# Interface variants of a nanobody against an ATP-binding protein

Target, an ATP-binding protein: MSEKLVIRKEATLEELDSILDAVEDFGEREDWPPAVLFKAKLAIEEMGINVAKHGRVDKAPHIEITVTSDPDALTIGIEDDGRPFDPLHDAPPPDLTSPIEDRPIGGLGIHFVREMMDEMTYRHEDGKNCLALTLNRVE

Starting nanobody, numbered sequentially along the chain: QVQLVETGGGLVQPGGSLRLSCTASGFTIEGGFLTWYRQAPGKQRELVAVIASDEGRRNYTDSVRGRFTISRDNTKNMVYLQMNSLKPEDTAVYYCNVVGLGSWGQGTQVTVSS

Backbone model:
């Protein structure tokens, strides 16, 4: 049976802590493997920080986190109404070989999320950034 | 030559402590996302700890939270994992890594045996 958690908040660092607590409680109730819960929280944290910092206008954007828990996988939807930002194309690739002063600033948290997730897709729709992340529950 | 060398593993009794070290060569860890993974026999490599770029946020899998501490020394180009209150289920080969590196070191064996 599929279970769902939906959280709507302003994208601030303080609200992100409450989101992560709710996801932990949900994952515990859903009996997620510890590795899966860890990855889910890391992904939500990194992408939530990105929304809070990247999507600034004259007020904090709104963020909606949707977690769908199925027996074999979980899906994390992250929607925000900030500036358009496609993490799959707009984050600079990692560069470990150039001198530190020449390396791209930012984006490493996003690449970390890409390395952890089984699938990651993006669309911009109706003025919202819509990111979908998938984690298989059997590792 | 890009290289990661893990050291500090060994045999320890339950409840004991070990400090793992990872030396990076051929690139600087400064500004990187640094990780520790472990792989028990017959299991897939699993993420244990991460420290974000700079001296930033640290996160741990629940099975080690409160017992393990990840740290970095950018000046020495080293990553550490302090492991306290070790349990038999912590037995594994431990690997450090850097996001975007694409290769692994040989790891260091940690064995916790009663």
């Amino acid at each position: 049976m599929s279970e769902k958690l939906v959280i709507r908040k302003e994208a601030t660092l303080e609200e992100l802590d409450s989101i992560l607590d709710a996801v932990e409680d949900f994952g515990e109730r859903e009996d997620w493997p510890p590795a899966v819960l860890f990855k889910a929280k890391l992904a939500i944290e990194e992408m939530g920080i990105n929304v809070a910092k990247h999507g600034r206008v004259d007020k904090a954007p709104h963020i909606e986190i949707t977690v769908t828990s199925d027996p074999d996988a979980l899906t994390i939807g992250i929607e925000d109404d900030g500036r358009p930002f496609d993490p799959l194309h707009d984050a600079p690739p990692p560069d470990l070989t150039s001198p530190i002063e020449d390396r791209p600033i930012g984006g490493l948290g996003i690449h970390f999320v890409r390395e952890m997730m089984d699938e990651m897709t993006y669309r911009h729709e109706d003025g919202k950034n819509c990111l979908a992340l998938t984690l298989n529950r059997v590792e | 030559q890009v290289q990661l060398v893990e050291t500090g593993g060994g045999l320890v009794q339950p409840g004991g402590s070990l400090r793992l070290s990872c030396t990076a060569s051929g690139f600087t860890i400064e500004g990187g996302f640094l990780t520790w993974y472990r792989q028990a026999p017959g299991k897939q490599r699993e993420l244990v700890a991460v420290i974000a770029s700079d001296e930033g946020r640290r996160n741990y899998t629940d099975s080690v939270r409160g017992r393990f501490t990840i740290s970095r020394d950018n000046t020495k180009n080293m990553v550490y994992l302090q492991m306290n209150s070790l349990k038999p289920e912590d037995t594994a080969v431990y690997y450090c890594n850097v996001v975007g590196l694409g290769s692994w070191g040989q790891g260091t064996q940690v064995t916790v045996s009663s």

All structures and changes in binding described here were predicted by computation, and none was measured.

## The CDR loops

The predicted consequence of p.Arg57Asp was greatly weakened binding. In the starting design, Arg57 of CDR2 formed a salt bridge with target Glu46 and lay against target Ile49. The variant could not be placed reliably on the target. A short, negative side chain probably forfeited both contacts and was repelled by the glutamate. The starting design remained the running best.

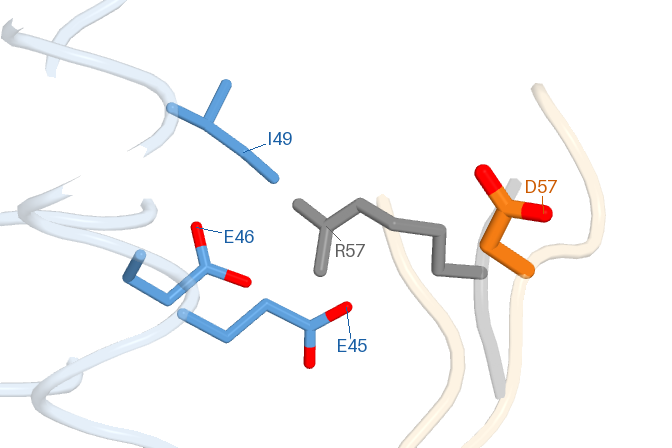
The p.Arg57Asp variant laid onto the earlier design's pose, with the old side chain in gray, the new one in orange, and target Glu45, Glu46 and Ile49 in blue. In every panel, a dashed line is a polar contact in that particular model; the description keeps to bonds found in a majority of the models.

Carrying p.Val50Ile/p.Val99Tyr, the modelled complex appeared far less stable than the running best. Val50 of CDR2 had contacted target Leu42 and Phe112, and Val99 of CDR3 had contacted target His111 and Phe112. No dependable binding arrangement emerged, and the pair was dropped. Larger side chains may have crowded this helical surface, although the two effects could not be separated.

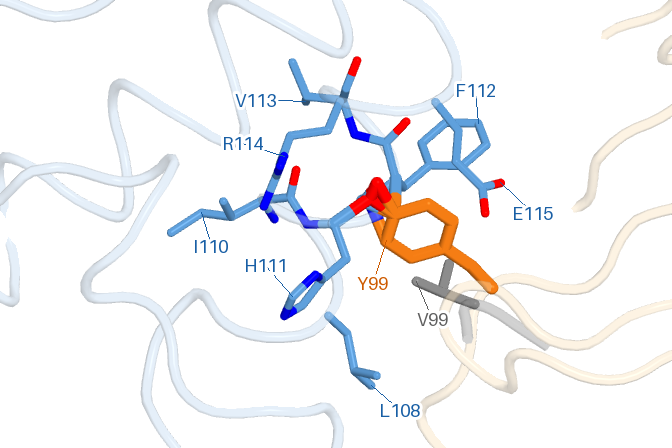
The p.Val99Tyr change, with target residues including Leu108, His111, Phe112 and Glu115.

With p.Phe27Ile, the binder was predicted to hold the target about as tightly as before. Both side chains at this CDR1 position rested against Leu96 in a target loop, suggesting that the contact did not require an aromatic ring. Binder Thr28 gained a backbone-to-backbone hydrogen bond with that leucine, and binder Asp62 was no longer close to the like charge of target Glu28. These shifts brought no net advantage, so Phe27 stayed.

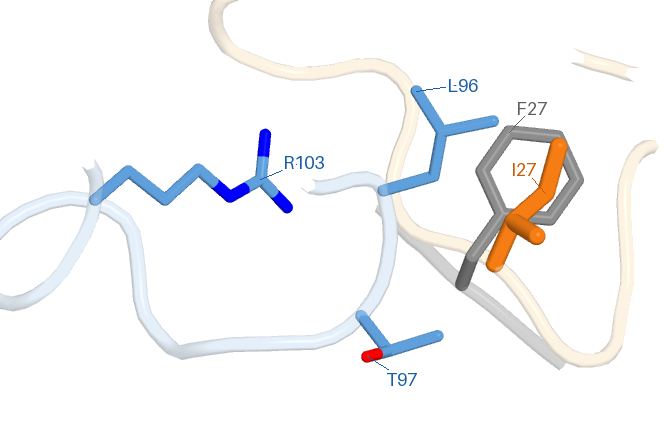
The p.Phe27Ile change beside target Leu96, Thr97 and Arg103.

## CDR2 and the helical face

Swapping in p.Ala52Arg produced a stronger predicted binder, which became the running best. Ala52 of CDR2 had made no steady contact with the target. Arginine reached target Glu45 and Glu46, forming salt bridges with both and packing against the latter. A long, positive side chain suited this acidic patch, and apparently outweighed the loss of contact between binder Val50 and target Leu42.

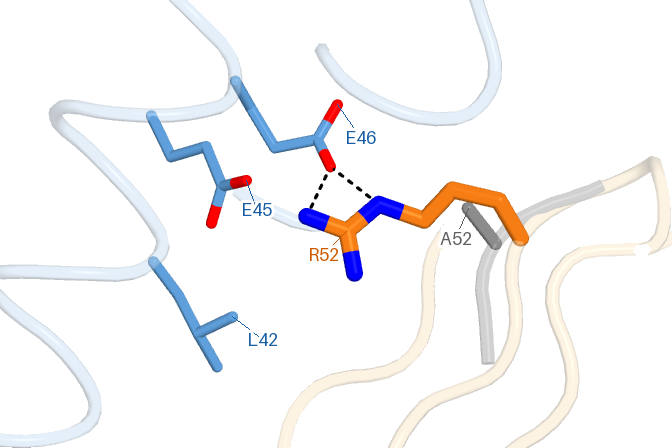
The p.Ala52Arg change beside target Leu42, Glu45 and Glu46.

The computed consequence of p.Val50Pro was much weaker binding, and the change was not kept. Proline preserved valine's contact with target Phe112 and added one with target Leu42. Elsewhere, however, binder Glu30 left target Ile100, and binder Gly100 lost its backbone hydrogen bond to target Glu115. Proline restricts the backbone and lacks an amide hydrogen, so in this sequence it may have shifted how the other loops met the target.

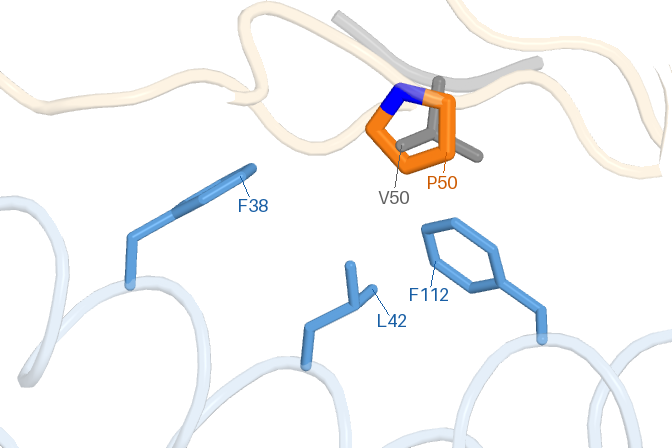
The p.Val50Pro change beside target Phe38, Leu42 and Phe112.

Carrying p.Ser53Asp/p.Arg58Thr, the complex was predicted to be more stable than the running best. Neither CDR2 position touched the target steadily before or after, so the contacts did not explain the gain. An effect on loop shape or overall charge was possible, but neither change could be credited alone. Both were carried forward alongside Arg52.

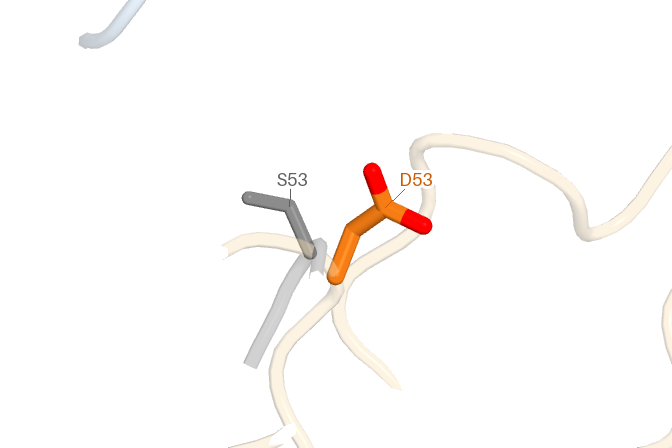
The p.Ser53Asp change, with no target residue near enough to be drawn.

## CDR3 and CDR2 along the target helices

With p.Val99Met/p.Gly100Met, the binder was expected to bind far less tightly. In CDR3, Met99 kept valine's contact with target Phe112 but exchanged His111 for Glu115. Gly100 had only grazed target Pro94 and Leu96, whereas Met100 settled against Pro94 and His111. Meanwhile, binder Phe27 lost target Leu96, and binder Phe33 lost target Glu46. Binder Arg57 switched its salt bridge from target Glu46 to Asp17, and binder Asp62 approached the like charge of target Glu28. The added bulk seemed to displace the wider interface, and the pair was set aside.

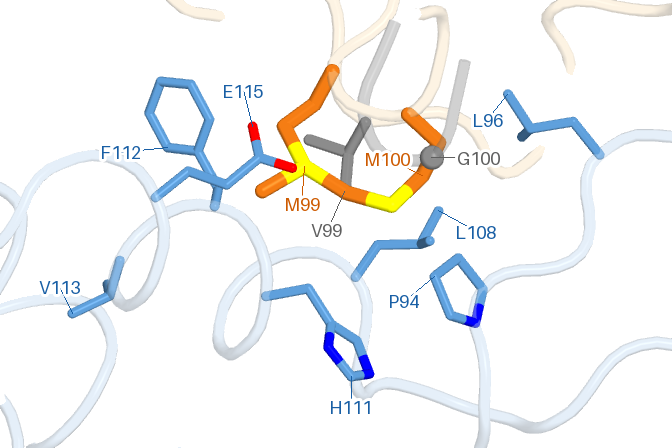
The p.Val99Met/p.Gly100Met changes, with target residues including Pro94, His111, Phe112 and Glu115.

Swapping in p.Arg52Trp/p.Asn59Leu left a much weaker binder in the prediction. In CDR2, Trp52 spread over target Leu42, Glu45, Glu46 and Ile49, but offered Glu46 a hydrogen bond in place of arginine's salt bridge. Leu59 retained contact with target Phe38 and Leu42 and added Lys41, while losing asparagine's hydrogen bond to Glu45.

Binder Arg57 and Arg65 gained salt bridges with target Asp17 and Glu24, respectively. However, binder Phe33 parted from target Glu46 and Leu108, and binder Thr35 from target Phe112. Extra nonpolar surface was probably a poor substitute for polar partners at the acidic patch. Neither change was retained.

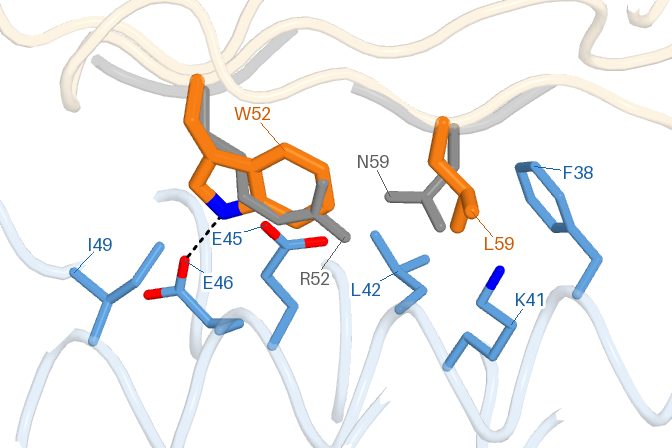
The p.Arg52Trp/p.Asn59Leu changes, with the old binder laid onto the new pose, beside target Phe38, Lys41, Leu42, Glu45, Glu46 and Ile49.

The predicted consequence of p.Arg52Gly/p.Gly100Phe was a large loss of binding, and the running best stood. The variant had no reliable placement from which to read contacts. Glycine removed the side chain that had paired with target Glu46, while phenylalanine put a large ring where binder Gly100 had skimmed target Pro94 and Leu96. Lost charge pairing, crowding or both could have been responsible.

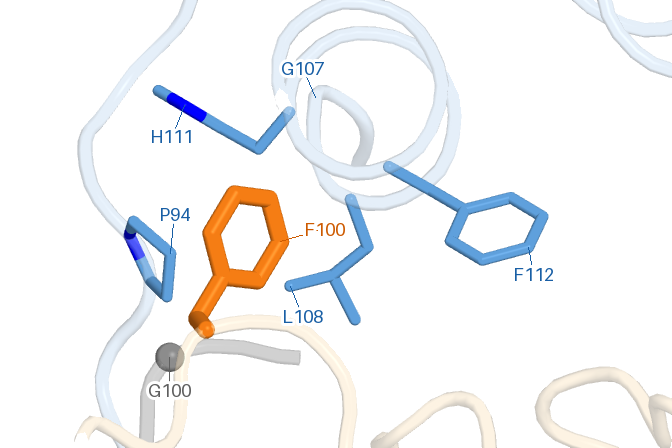
The p.Gly100Phe change, with the variant laid onto the earlier design's pose, near target Pro94, Gly107, Leu108, His111 and Phe112.

## CDR1 and CDR3 around target Leu96 and Leu108

Carrying p.Phe33Leu/p.Val99Met, the modelled complex appeared less stable than the running best. Phe33 of CDR1 had spanned target Glu46, Leu108, Gly109 and Phe112, whereas leucine reached only Leu108 and Phe112. Binder Met99 kept the contacts with target His111 and Phe112 and added Glu115. That extra reach may not have made up for losing the broad aromatic ring, and the pair was not adopted.

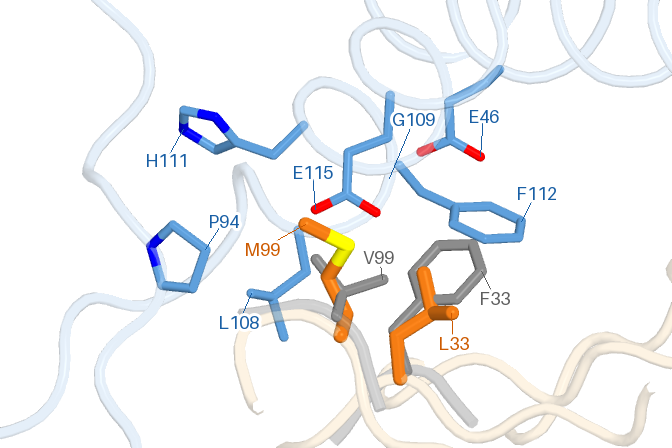
The p.Phe33Leu/p.Val99Met changes, with target residues including Glu46, Leu108, Gly109, His111, Phe112 and Glu115.

With p.Phe33Leu/p.Leu101Arg, the binder was predicted to bind much less tightly. Leu33 again fell short of target Glu46 and Gly109. In CDR3, Leu101 had packed against target Leu96, which arginine scarcely reached. A charged group was probably ill suited to that nonpolar partner, although its effect was not tested alone. Both changes were discarded.

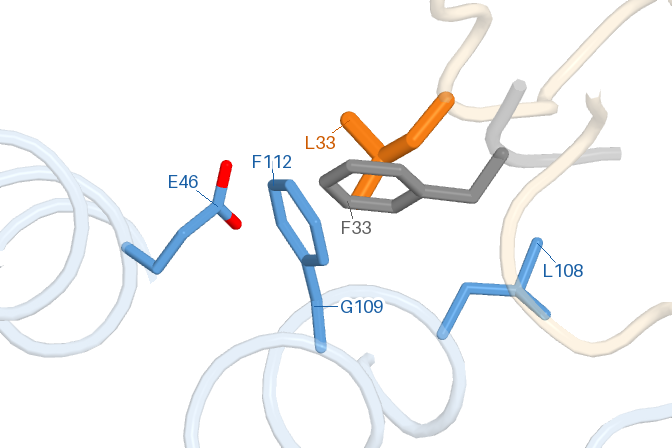
The p.Phe33Leu change beside target Glu46, Leu108, Gly109 and Phe112.

Swapping in p.Phe27Val/p.Leu101Ile gave a weaker predicted binder, which was not carried forward. Both positions still contacted target Leu96, and binder Thr28 added a hydrogen bond between its backbone and that leucine's. Binder Val50 regained target Leu42, and the binder's own Glu46 met target Ala35. Against this, binder Glu30 lost target Ile100, and target Glu46 lost both its packing with binder Phe33 and its salt bridge with binder Arg57. Reshaping the contacts around the target loop may have shifted the binder at the expense of the acidic patch.

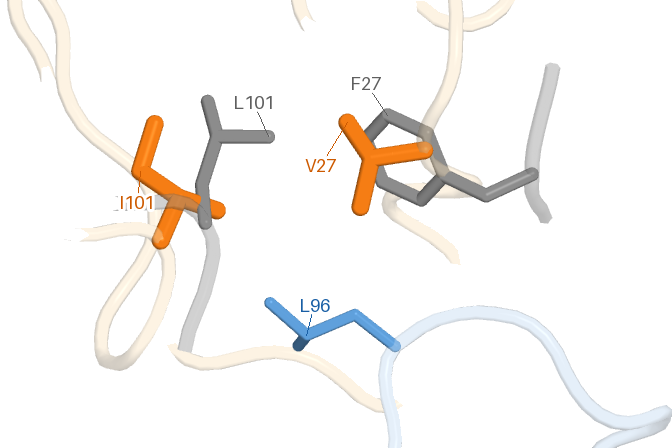
The p.Phe27Val/p.Leu101Ile changes beside target Leu96.

The computed consequence of p.Val98Glu was sharply weakened binding. Val98 of CDR3 had rested on target Leu96, while glutamate lay against target Leu108 instead. Binder Arg57 also traded its salt bridge with target Glu46 for one with Asp17. Placing a carboxylate among leucines was likely costly because it would shed water without gaining a polar partner. Valine was kept.

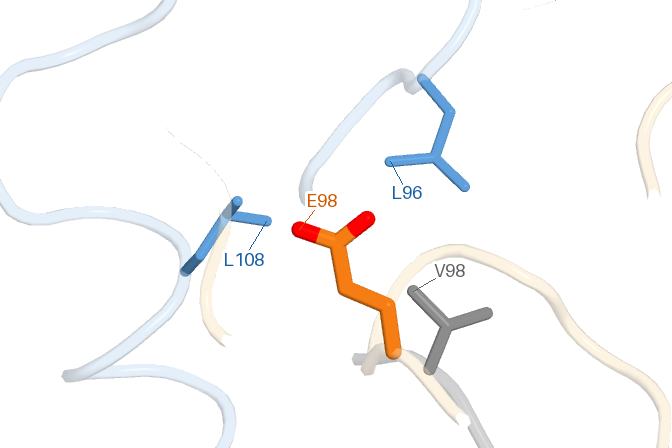
The p.Val98Glu change beside target Leu96 and Leu108.

## CDR1 and the surface around target Phe112

Carrying p.Glu30Asp/p.Val50Pro, the complex was predicted to be more stable, and this variant became the running best. Glu30 of CDR1 had packed against target Ile100 and made a backbone hydrogen bond to target Arg103, but the shorter aspartate only brushed them. Binder Val50 had rested on target Phe112, whereas proline made only marginal contact with Phe38, Leu42 and Phe112. In the binder framework, Leu47 gained target Met116 and Thr35 lost target Phe112.

These mostly lighter contacts did not readily explain the improvement. Proline had been strongly unfavorable before the changes at binder positions 30, 53 and 58, so its effect may have depended on the surrounding sequence. Asp30 was never tested alone.

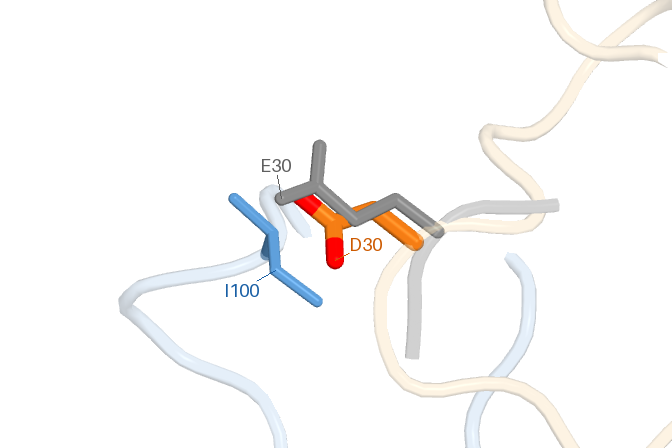
The p.Glu30Asp change beside target Ile100.

With p.Gly26Ile/p.Val99Tyr, the binder was expected to hold the target far less tightly, and the pair was rejected. Gly26 of CDR1 had made no steady contact, while binder Val99 had nestled among target Pro94, Leu108, His111 and Phe112. As with the earlier Tyr99 variant, no trustworthy complex was obtained. This suggested that tyrosine was too large for the site, though losing glycine's backbone flexibility could also have contributed.

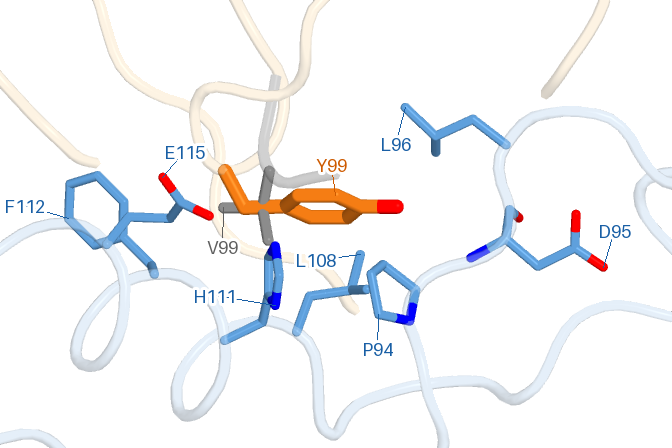
The p.Val99Tyr change, with target residues including Pro94, Leu108, His111 and Phe112.

## The interface as a whole

The best design overall carried p.Glu30Asp/p.Val50Pro/p.Ala52Arg/p.Ser53Asp/p.Arg58Thr. Its predicted binding was far better than that of the starting design, and its interface was modelled with confidence.

Final sequence: QVQLVETGGGLVQPGGSLRLSCTASGFTIDGGFLTWYRQAPGKQRELVAPIRDDEGRTNYTDSVRGRFTISRDNTKNMVYLQMNSLKPEDTAVYYCNVVGLGSWGQGTQVTVSS

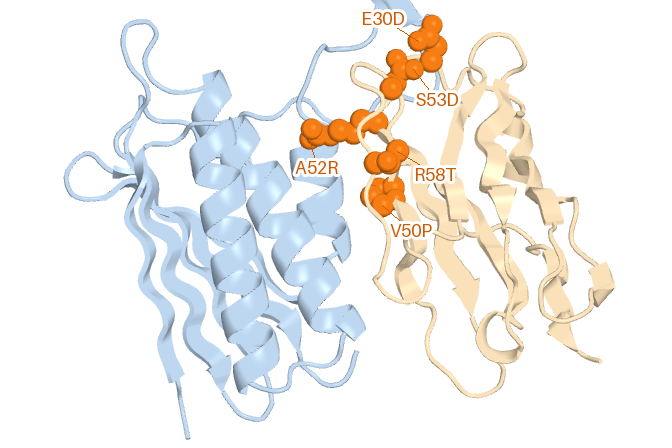
The whole final complex, with the target in pale blue, the binder in pale orange, and side chains that differ from the start as orange spheres.

At the acidic patch formed by target Glu45 and Glu46, the predictions favored long, positive side chains at binder positions 52 and 57, each supported by a single-change variant. Binder Asn59 supplied a neighboring hydrogen bond.

Elsewhere they favored nonpolar side chains of fitting size. The binder's aromatic Phe33 and compact Val99 covered the surface around target Leu108 and Phe112. Binder Phe27, Val98 and Leu101 gathered around target Leu96, with isoleucine tolerated at position 27. Framework residues Leu47 and Thr61 covered target Phe38.

The predictions disfavored acidic residues at binder positions 57 and 98, and variants that separated binder Arg57 from target Glu46. They also disfavored enlarging binder positions 99 or 100, shrinking Phe33, replacing Arg52 or putting arginine at 101, although that evidence came from paired changes. Asp53 with Thr58, and Asp30 with Pro50, were supported only as pairs, and additional contacts alone did not ensure stronger predicted binding.